Client: My target is hydroxymethylpyrimidine/phosphomethylpyrimidine kinase, with this sequence: MTAPTPPVTPPLVLTVAGSDSGGGAGIQADLKTMLALGTHGMSVLTAVTAQNSRGVQGAWELPVEAVRAQYRSVVDDIGVQAVKTGMLSSAELVETVAELLAGTDAPAVVDPVGVSKHGDALLASSALESVRTRLLPVATVATPNLDEVAQLTGVRVDDETDLRRAAAAVLAFGPRWALIKGGHLAGDAVDLLTDGSEEHWLRAPRLDNRHTHGTGCTLASAVACGLAKGQSVPVAVRAAKEYVTGAITAGFPLGGGIGPVDHGWALGE

The starting binder is this nanobody: QVQLVESGGGLVQPGRSLRLSCAASGYTLSKNVVAWYRQAPGKQRELVASIALDDIEYYADSVKGRFTISRDNGKNTVYLQMNSLKPEDTAVYYCNVNSPKYWGQGTQVTVSS

Modelled complex:
Amino acid sequence: MTAPTPPVTPPLVLTVAGSDSGGGAGIQADLKTMLALGTHGMSVLTAVTAQNSRGVQGAWELPVEAVRAQYRSVVDDIGVQAVKTGMLSSAELVETVAELLAGTDAPAVVDPVGVSKHGDALLASSALESVRTRLLPVATVATPNLDEVAQLTGVRVDDETDLRRAAAAVLAFGPRWALIKGGHLAGDAVDLLTDGSEEHWLRAPRLDNRHTHGTGCTLASAVACGLAKGQSVPVAVRAAKEYVTGAITAGFPLGGGIGPVDHGWALGE
Amino acid sequence: QVQLVESGGGLVQPGRSLRLSCAASGYTLSKNVVAWYRQAPGKQRELVASIALDDIEYYADSVKGRFTISRDNGKNTVYLQMNSLKPEDTAVYYCNVNSPKYWGQGTQVTVSS
């Protein structure tokens, strides 16, 4: 056995997101990822969900004053070295979180899961506009999937050549980097990371594990962990993609529906 | 040293126009996303318009159809043409680039009857 490492404060990572009572996504996935990647994970809870392997049975948004209070409690005493945002369900929450991030000297990974497909058209429209004009401008990395790209930009992606146009449309909102999660356009997973000058294509074979709940949250949180460690965006994203690929490969059944990725796949026994 | 200098702000009556300019030194605007933001008194800074690579343009809903972003390849300058100005457009307008992130000092636009 090696000698214990002297006590050192690990990198500090904050997730600002909703809960998942099933433990596979949300702040649960984020905190598990942060632990697995050697960071001290912290959370600001924006919503409570009743959620299991089959879906979401209920959701309760927290008041913006509660979100602000949690954020101030963390930042004013503990501090942060990177922030990840997840689901923000109203324009008011989006604007509050964007204000808090703008006042924080740390990189932000924005997973733009901002709109319930079951919400009011007006609430959905106003929340999307706040994401475009307030939240994405403060992002170090925006991590939309193709559906979120279509919602935010109107750009639909049919093949890999469309990924550059999708990225340009996302970059127009002002994040420093866009990570377009292309999924399985032609069978293989293809993602594009770009700041408008550099392009980094991340390709992986299709994984046959259907237990993939929490993949998006886990990827965004893993990127934030890399940024908190002082890695450049391309290095953090490549490391996060490798970690998530392992987590998906080790994903396991849970309940009668879709099981989660295994956030702990790389941890010792 | 990167500098972004905004100009063209002022006091105007509703319905009139202004053209804002953002000139850069030490940075190539035509190869990067360049944006106009505004901050009204008591409000958060918000994205107004941007121009990205391949001339992809974005306009906030509040200004769409009234504002136009453009760039001059020869002058390393980006413009915001603001037509049909409303009192709600009153703000300090900032030029911004994101990689790395730099801000200008801002130019005041006041729309008042």
């Amino acid at each position: 056995m090696t000698a214990p490492t002297p006590p050192v404060t690990p990198p500090l990572v904050l997730t600002v997101a909703g809960s998942d009572s099933g433990g596979g996504a949300g702040i649960q996935a984020d905190l598990k990822t942060m632990l697995a990647l050697g960071t001290h994970g912290m959370s600001v809870l924006t919503a409570v969900t009743a959620q299991n392997s089959r879906g979401v049975q209920g959701a309760w948004e927290l008041p913006v004053e509660a979100v602000r209070a949690q954020y101030r409690s963390v930042v004013d005493d503990i501090g942060v070295q990177a922030v990840k945002t997840g689901m923000l369900s109203s324009a008011e929450l989006v604007e509050t979180v964007a204000e808090l991030l703008a006042g924080t000297d740390a990189p932000a990974v924005v997973d733009p899961v901002g709109v319930s497909k079951h919400g009011d058209a007006l609430l959905a429209s106003s929340a999307l506009e706040s994401v475009r004009t307030r939240l994405l401008p403060v992002a170090t990395v925006a991590t939309p999937n193709l559906d979120e790209v279509a919602q935010l930009t109107g750009v639909r992606v049919d093949d890999e050549t469309d990924l550059r146009r999708a990225a340009a449309a996302v970059l127009a909102f002002g994040p420093r980097w866009a990570l377009i999660k292309g999924g399985h356009l032609a069978g293989d997973a293809v993602d594009l990371l770009t700041d408008g000058s550099e392009e980094h294509w991340l390709r992986a074979p299709r994984l046959d594990n259907r237990h993939t709940h929490g993949t998006g949250c886990t990827l965004a949180s893993a990127v934030a962990c890399g940024l908190a460690k002082g890695q450049s965006v391309p290095v953090a994203v490549r490391a996060a993609k490798e970690y998530v690929t392992g987590a998906i490969t080790a994903g396991f059944p849970l309940g009668g529906g879709i099981g989660p990725v295994d956030h702990g796949w790389a941890l010792g026994e | 040293q990167v500098q972004l200098v905004e100009s063209g702000g002022g006091l105007v009556q509703p319905g009139r126009s202004l053209r804002l300019s953002c000139a850069a030194s030490g940075y190539t605007l035509s190869k990067n996303v360049v944006a106009w933001y505004r901050q009204a008194p008591g409000k958060q800074r918000e994205l107004v318009a941007s121009i990205a690579l391949d001339d992809i343009e974005y306009y906030a809903d509040s200004v769409k159809g009234r504002f136009t972003i453009s760039r001059d390849n020869g002058k390393n300058t980006v413009y915001l043409q603001m037509n049909s100005l409303k009192p709600e457009d009153t703000a300090v307008y900032y030029c911004n680039v994101n990689s790395p992130k730099y801000w200008g000092q801002g130019t005041q636009v006041t729309v008042s009857s």

How does it sit?

Consultant: The structures and binding effects I describe are all computed, not measured. Numbering runs sequentially along each chain, without an antibody scheme.

The nanobody lies across a mostly helical surface. Its Val33 and CDR2 residues Ser50, Ala52, Ile56 and Tyr58 cover the target's helix from Ala168 to Phe173, while CDR3 reaches the loops at target Gly174 and Asp195. The framework takes part too: binder Leu47 makes a backbone-to-backbone hydrogen bond with target Thr133, and binder Glu46 forms a salt bridge with target Arg134.

Client: What does Lys101Tyr do, in CDR3?

Consultant: It ranks far lower than the starting design. Lys101 donates a hydrogen bond to the backbone of target Pro137, whereas the tyrosine mutant has no reliable binding pose. A stiff ring probably cannot reproduce the reach of a flexible chain tipped with an amine.

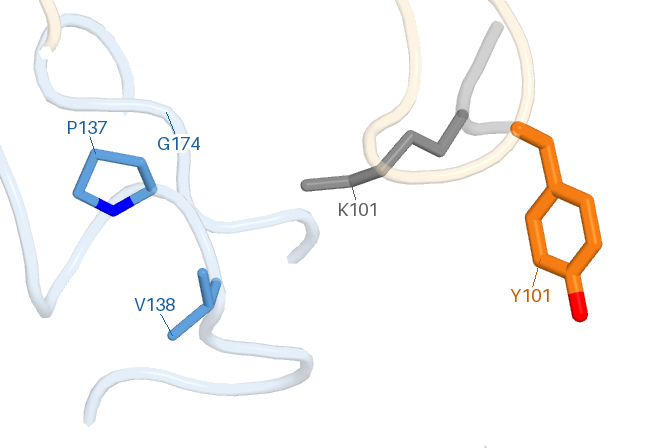
Lys101Tyr laid onto the earlier pose near target Pro137, Val138 and Gly174, with the old side chain gray, the new one orange and target residues blue. In every panel, a dashed line is a polar contact in that particular model; the discussion ignores those that don't recur across predictions.

Client: And Val33Met, in CDR1?

Consultant: That is computed to be strongly unfavorable. Val33 makes a hydrophobic contact with target Leu171, and with methionine the predicted docking becomes uncertain. Both are nonpolar, so the likely difficulty is fitting a longer chain where a compact one sits.

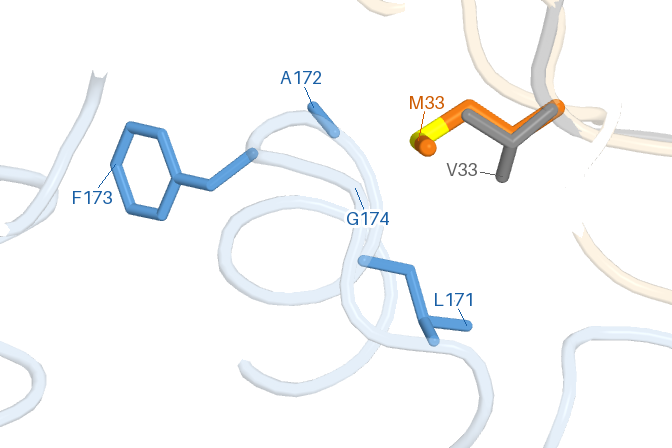
Val33Met superimposed on the earlier pose, beside target Leu171 through Gly174.

Client: How does Asn98Leu fare, in CDR3?

Consultant: By the score, it is far inferior. Asn98 lies against target Gly174 and Arg176 and hydrogen-bonds to the Gly174 backbone. Leucine is similar in size but cannot make that bond, which may be why the mutant finds no dependable placement.

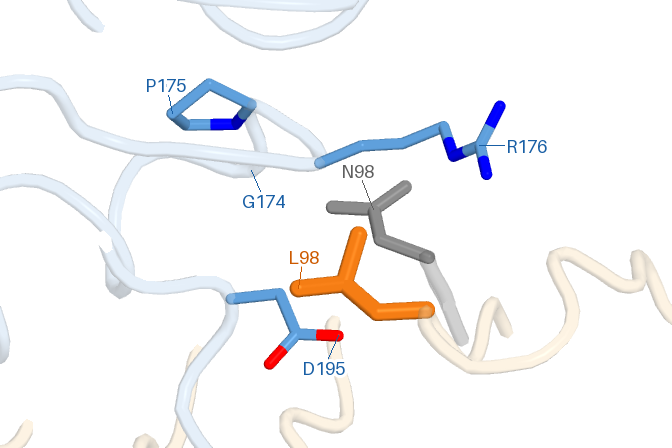
Asn98Leu laid onto the earlier pose, with target Gly174, Pro175, Arg176 and Asp195.

Client: What about Asn98Arg?

Consultant: This mutant also ranks much lower, and its pose is unresolved. Arginine can donate hydrogen bonds, but it is much longer and would bring positive charge near target Arg176. I infer that the loop suits a short polar group, and that polarity alone is insufficient.

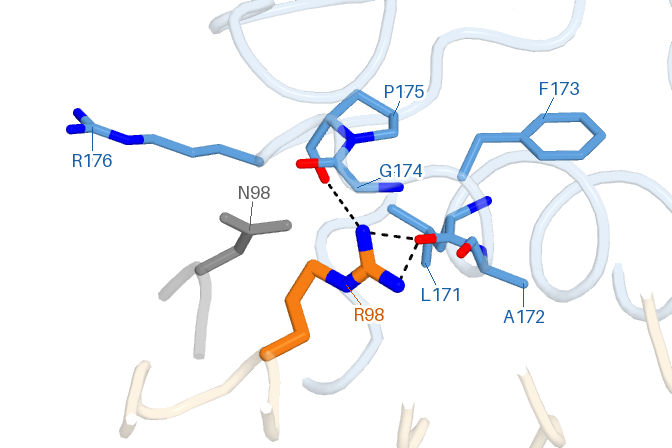
Asn98Arg with the target stretch from Leu171 to Arg176.

Client: What happens with Tyr58Asp, in CDR2?

Consultant: It is computed to be very unfavorable. The tyrosine rests against target Arg132, Thr133 and Phe173, with its hydroxyl bonded to Glu129. Aspartate gives up the ring and would put negative charge near that glutamate. Either could account for the lack of a convincing pose.

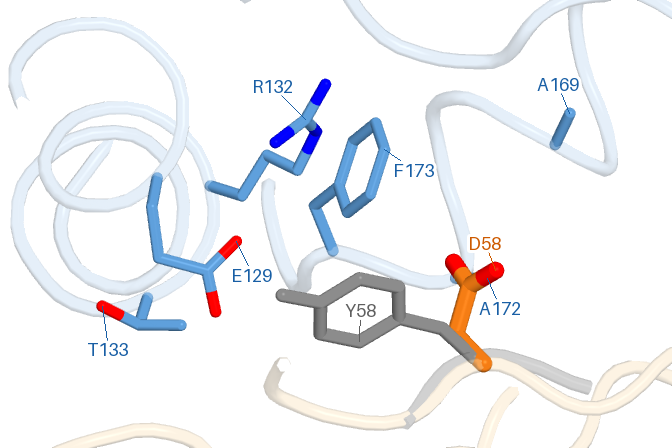
Tyr58Asp overlaid on the earlier pose, near target Glu129, Arg132, Thr133 and Phe173.

Client: And Ser50Leu, also in CDR2?

Consultant: Leucine there ranks far below the starting design. Ser50 sits against target Ala172 and hydrogen-bonds to its backbone, while the mutant cannot be placed with confidence. Leucine removes the hydroxyl and adds bulk where the proteins seem to approach closely.

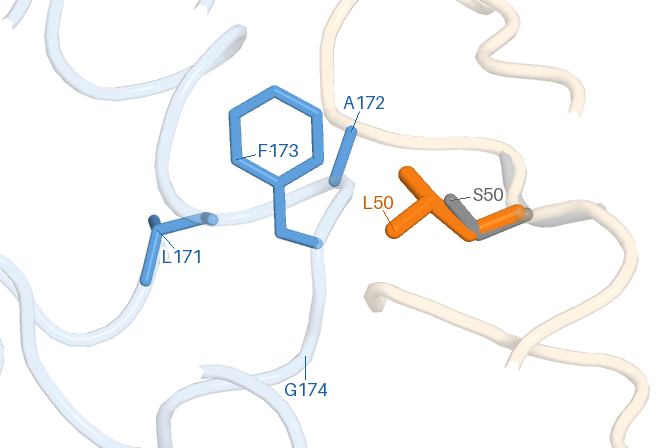
Ser50Leu laid onto the earlier pose, beside target Leu171, Ala172 and Phe173.

Client: How about Tyr58Glu?

Consultant: It is inferior by the score, by a wide margin, and again no trustworthy pose emerges. Glutamate reaches farther than aspartate and could in principle pair with target Arg132. That apparently does not replace a flat ring against target Thr133 and Phe173.

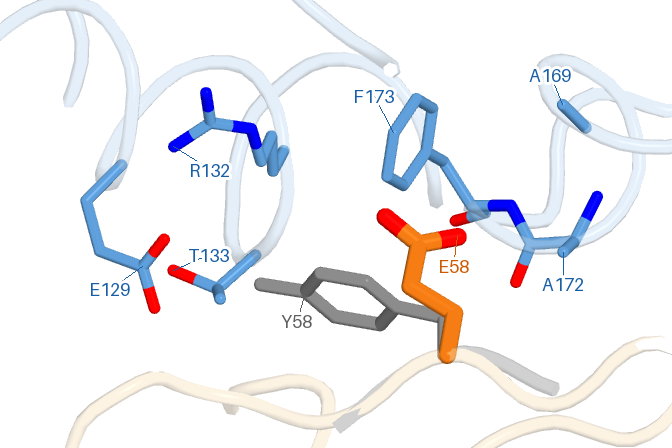
Tyr58Glu superimposed on the earlier pose, with target Glu129, Arg132, Thr133 and Phe173.

Client: What does Leu53Ala do, in CDR2?

Consultant: It ranks far higher and becomes the best design so far. Leu53 leans on target Gly196, whereas alanine only grazes target Ala168. Elsewhere, binder Val33 gains contact with target Ala172, and binder Lys101 with target Arg176. The binder also loses Gln44's hydrogen bond to target Glu99, Leu47's contact with target Pro137 and Asn98's with target Arg176.

Trimming the leucine may let the nanobody settle more comfortably, though these exchanges do not clearly explain so large a gain.

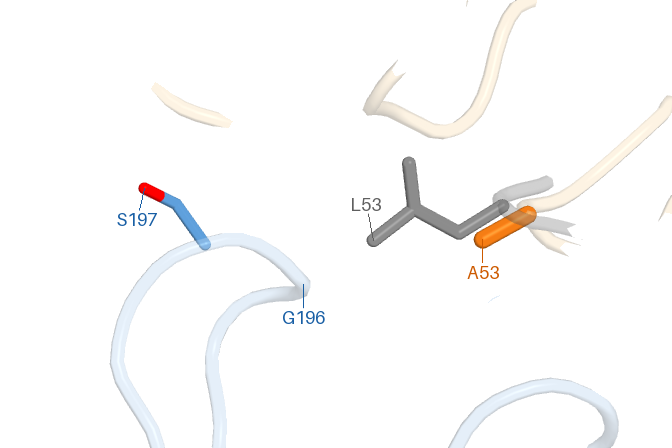
Leu53Ala near target Gly196 and Ser197.

Client: With Ala53 carried forward, what about Tyr58Trp?

Consultant: That mutation is computed to be highly unfavorable, leaving the binding mode in doubt. Tryptophan is aromatic, but its fused rings are wider than tyrosine's single ring. The space among target Arg132, Thr133 and Phe173 seems selective about shape.

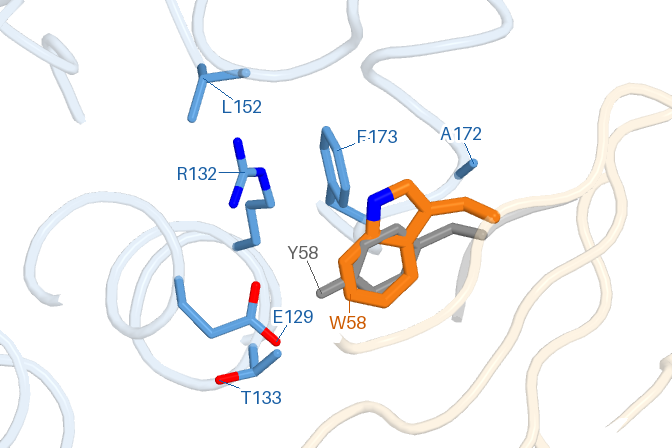
Tyr58Trp among target Glu129, Arg132, Thr133, Leu152, Ala172 and Phe173.

Client: And Lys101Thr?

Consultant: It ranks much lower than the best design so far. In that design, Lys101 hydrogen-bonds to the backbone of target Gly174 and lies along Arg176. The threonine mutant has no settled pose, perhaps because its side chain is too short. Together with tyrosine, this suggests that a hydroxyl cannot stand in for lysine's long, charged arm.

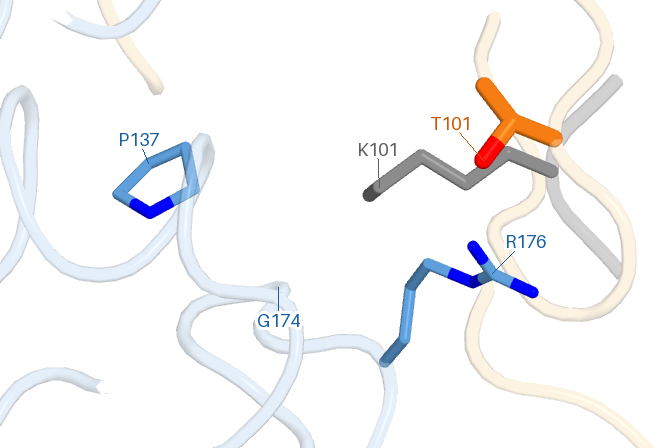
Lys101Thr with target Pro137, Gly174 and Arg176.

Client: What is the effect of Asn32Arg, in CDR1?

Consultant: The mutant is inferior by the score. Asn32 only brushes target Asp195, and arginine makes similarly faint contact with target Ser197, with no salt bridge to the aspartate. Binder Val33 also loses its contact with target Ala172, so the larger residue may disturb its neighbor while adding little itself.

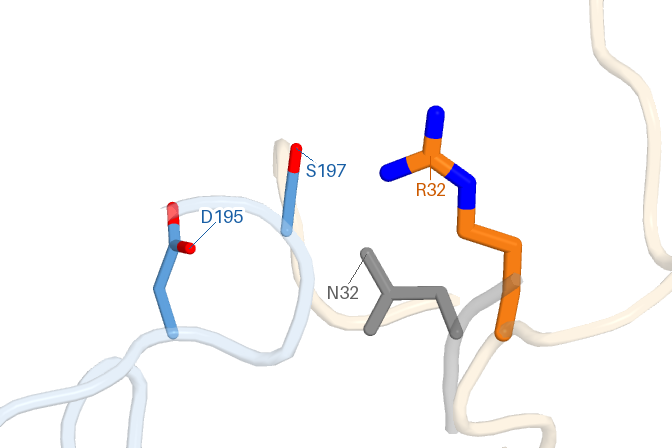
Asn32Arg near target Asp195 and Ser197.

Client: How does Ile56Leu compare, in CDR2?

Consultant: It ranks lower. Ile56 spans target Arg165, Ala168 and Ala169, but leucine keeps only Ala169. The two are isomers, so this points to shape: isoleucine branches nearer the backbone, which seems to suit the shallow surface these alanines leave on the helix.

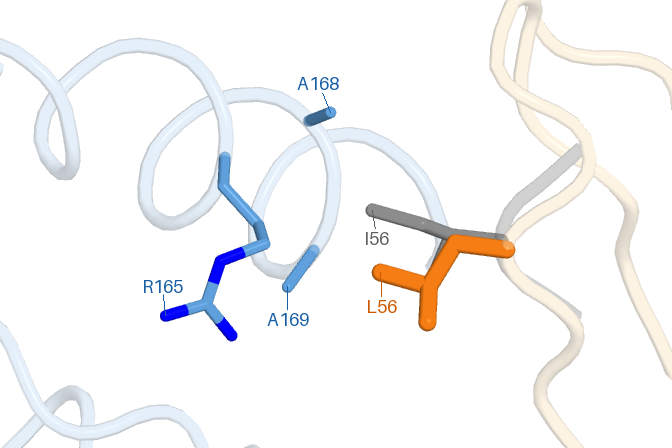
Ile56Leu against target Arg165, Ala168 and Ala169.

Client: And Tyr58Phe?

Consultant: This one is computed to be favorable, and it joins Ala53 in the best design so far. Phenylalanine keeps the contacts with target Arg132, Thr133 and Phe173 while giving up the hydrogen bond to Glu129. The ring thus appears to be what matters. The hydroxyl's bond may not repay the cost of taking polar groups out of water.

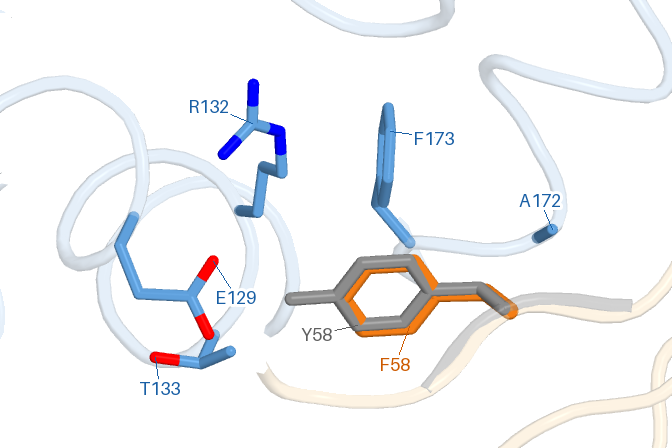
Tyr58Phe with target Glu129, Arg132, Thr133, Ala172 and Phe173.

Client: From there, what does Phe58Leu do?

Consultant: By the score it is greatly inferior, with no credible docking. Leucine is hydrophobic but lacks the flat face that phenylalanine presents to target Arg132, Thr133 and Phe173. Taken together, the mutants here suggest a preference for a single six-membered aromatic ring.

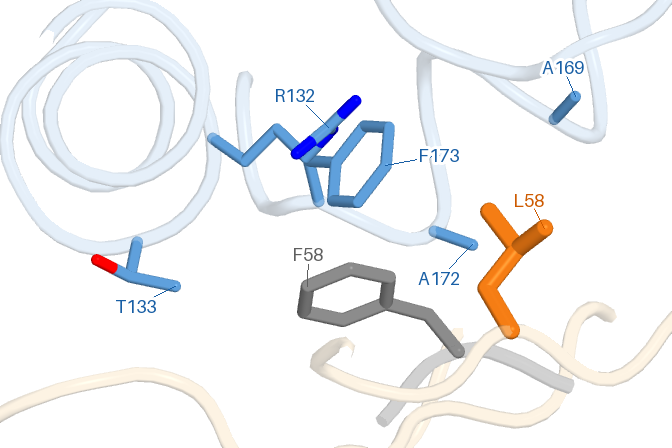
Phe58Leu beside target Arg132, Thr133, Ala169, Ala172 and Phe173.

Client: What about Asn98Tyr?

Consultant: It ranks far lower. In the best design so far, Asn98 touches target Gly174 and hydrogen-bonds to the backbone of Pro175. Tyrosine leaves the pose uncertain, as leucine and arginine do. All of them lack the short amide that seems matched to this loop's backbone.

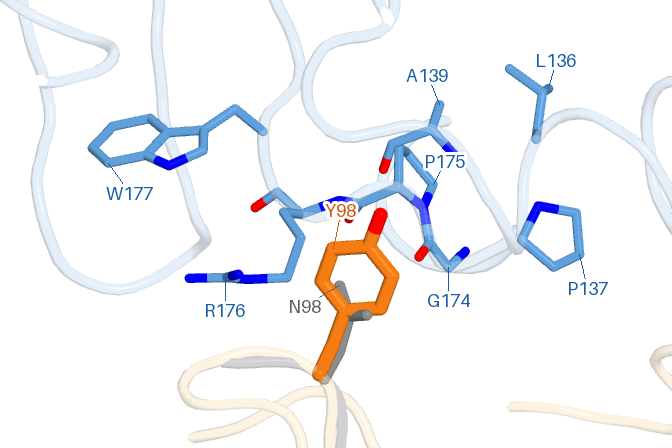
Asn98Tyr laid onto the earlier pose, near target Pro137 and Gly174 through Trp177.

Client: And Ser50Phe?

Consultant: The change is computed to be strongly unfavorable. Serine's hydrogen bond to the backbone of target Ala172 gives way to ring contacts with target Ala169, Ala172 and Phe173, and the nanobody shifts. Binder Val33 loses target Leu171, binder Ala52 loses target Ala172, and binder Ile56 loses target Ala168. The ring seems to make room for itself at its neighbors' expense.

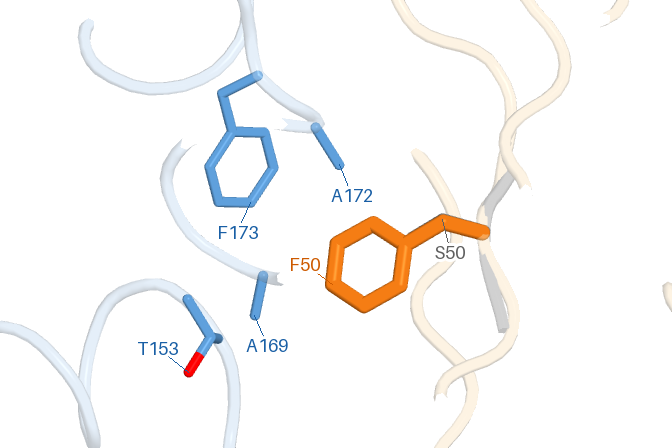
Ser50Phe with the old binder laid onto the new pose, near target Thr153, Ala169, Ala172 and Phe173.

Client: What does Asp54Glu do, in CDR2?

Consultant: It is superior by the score and is kept. Asp54 has no consistent contact with the target. Glu54 lies against target Arg165 and Ala168 and hydrogen-bonds to Arg165 through its own backbone, while binder Gln44 gains contact with target Ala98. The extra methylene probably supplies the reach. Negative charge may also suit the arginine, although no salt bridge is predicted.

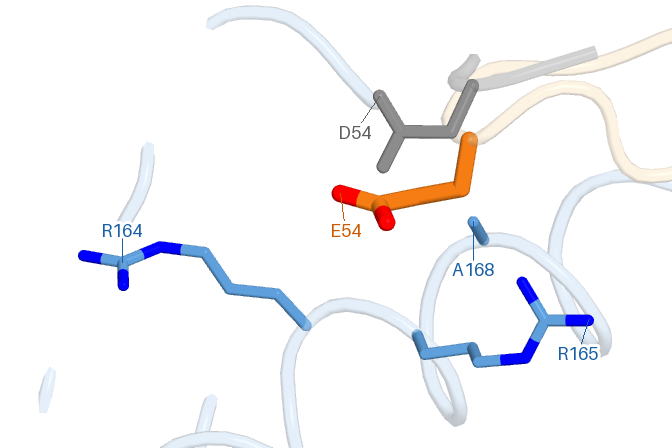
Asp54Glu beside target Arg164, Arg165 and Ala168.

Client: Which design is best overall?

Consultant: The one carrying Leu53Ala, Asp54Glu and Tyr58Phe, all in CDR2. It ranks far higher than the start, and its interface is predicted with confidence. Its sequence is: QVQLVESGGGLVQPGRSLRLSCAASGYTLSKNVVAWYRQAPGKQRELVASIAAEDIEFYADSVKGRFTISRDNGKNTVYLQMNSLKPEDTAVYYCNVNSPKYWGQGTQVTVSS

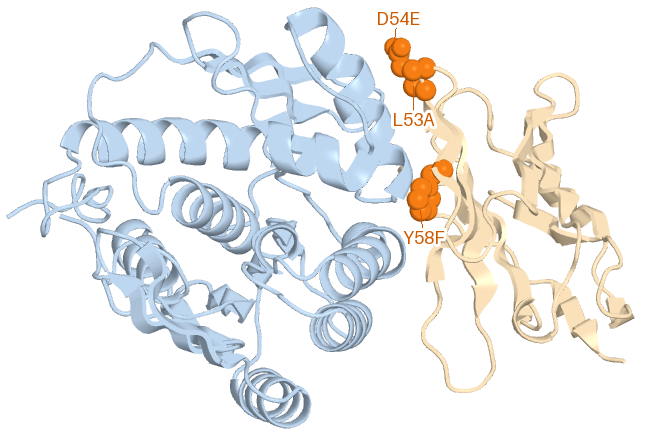
The final complex, with the target pale blue, the binder pale orange and the side chains that differ from the start as orange spheres.

Client: So what does this target want from a binder?

Consultant: The predictions favor a close fit along the target helix from Arg165 to Phe173. On the binder, that means compact valine at 33, small polar serine at 50, isoleucine at 56 and glutamate at 54, with a small residue at 53. Position 58 does best with phenylalanine against target Arg132, Thr133 and Phe173.

At the target's Gly174 and Pro175, the predictions favor hydrogen bonds to the backbone, from the binder's short Asn98 and long Lys101. Binder framework residues Tyr37, Gln44, Glu46, Leu47 and Asp61 complete the modelled interface, including the salt bridge to target Arg134, but no mutant tests them.

The changes to avoid, by these predictions, are added bulk at binder positions 32, 33 and 50, leucine at 56, acidic, aliphatic or oversized residues at 58, and giving up the backbone-binding side chains at 98 and 101.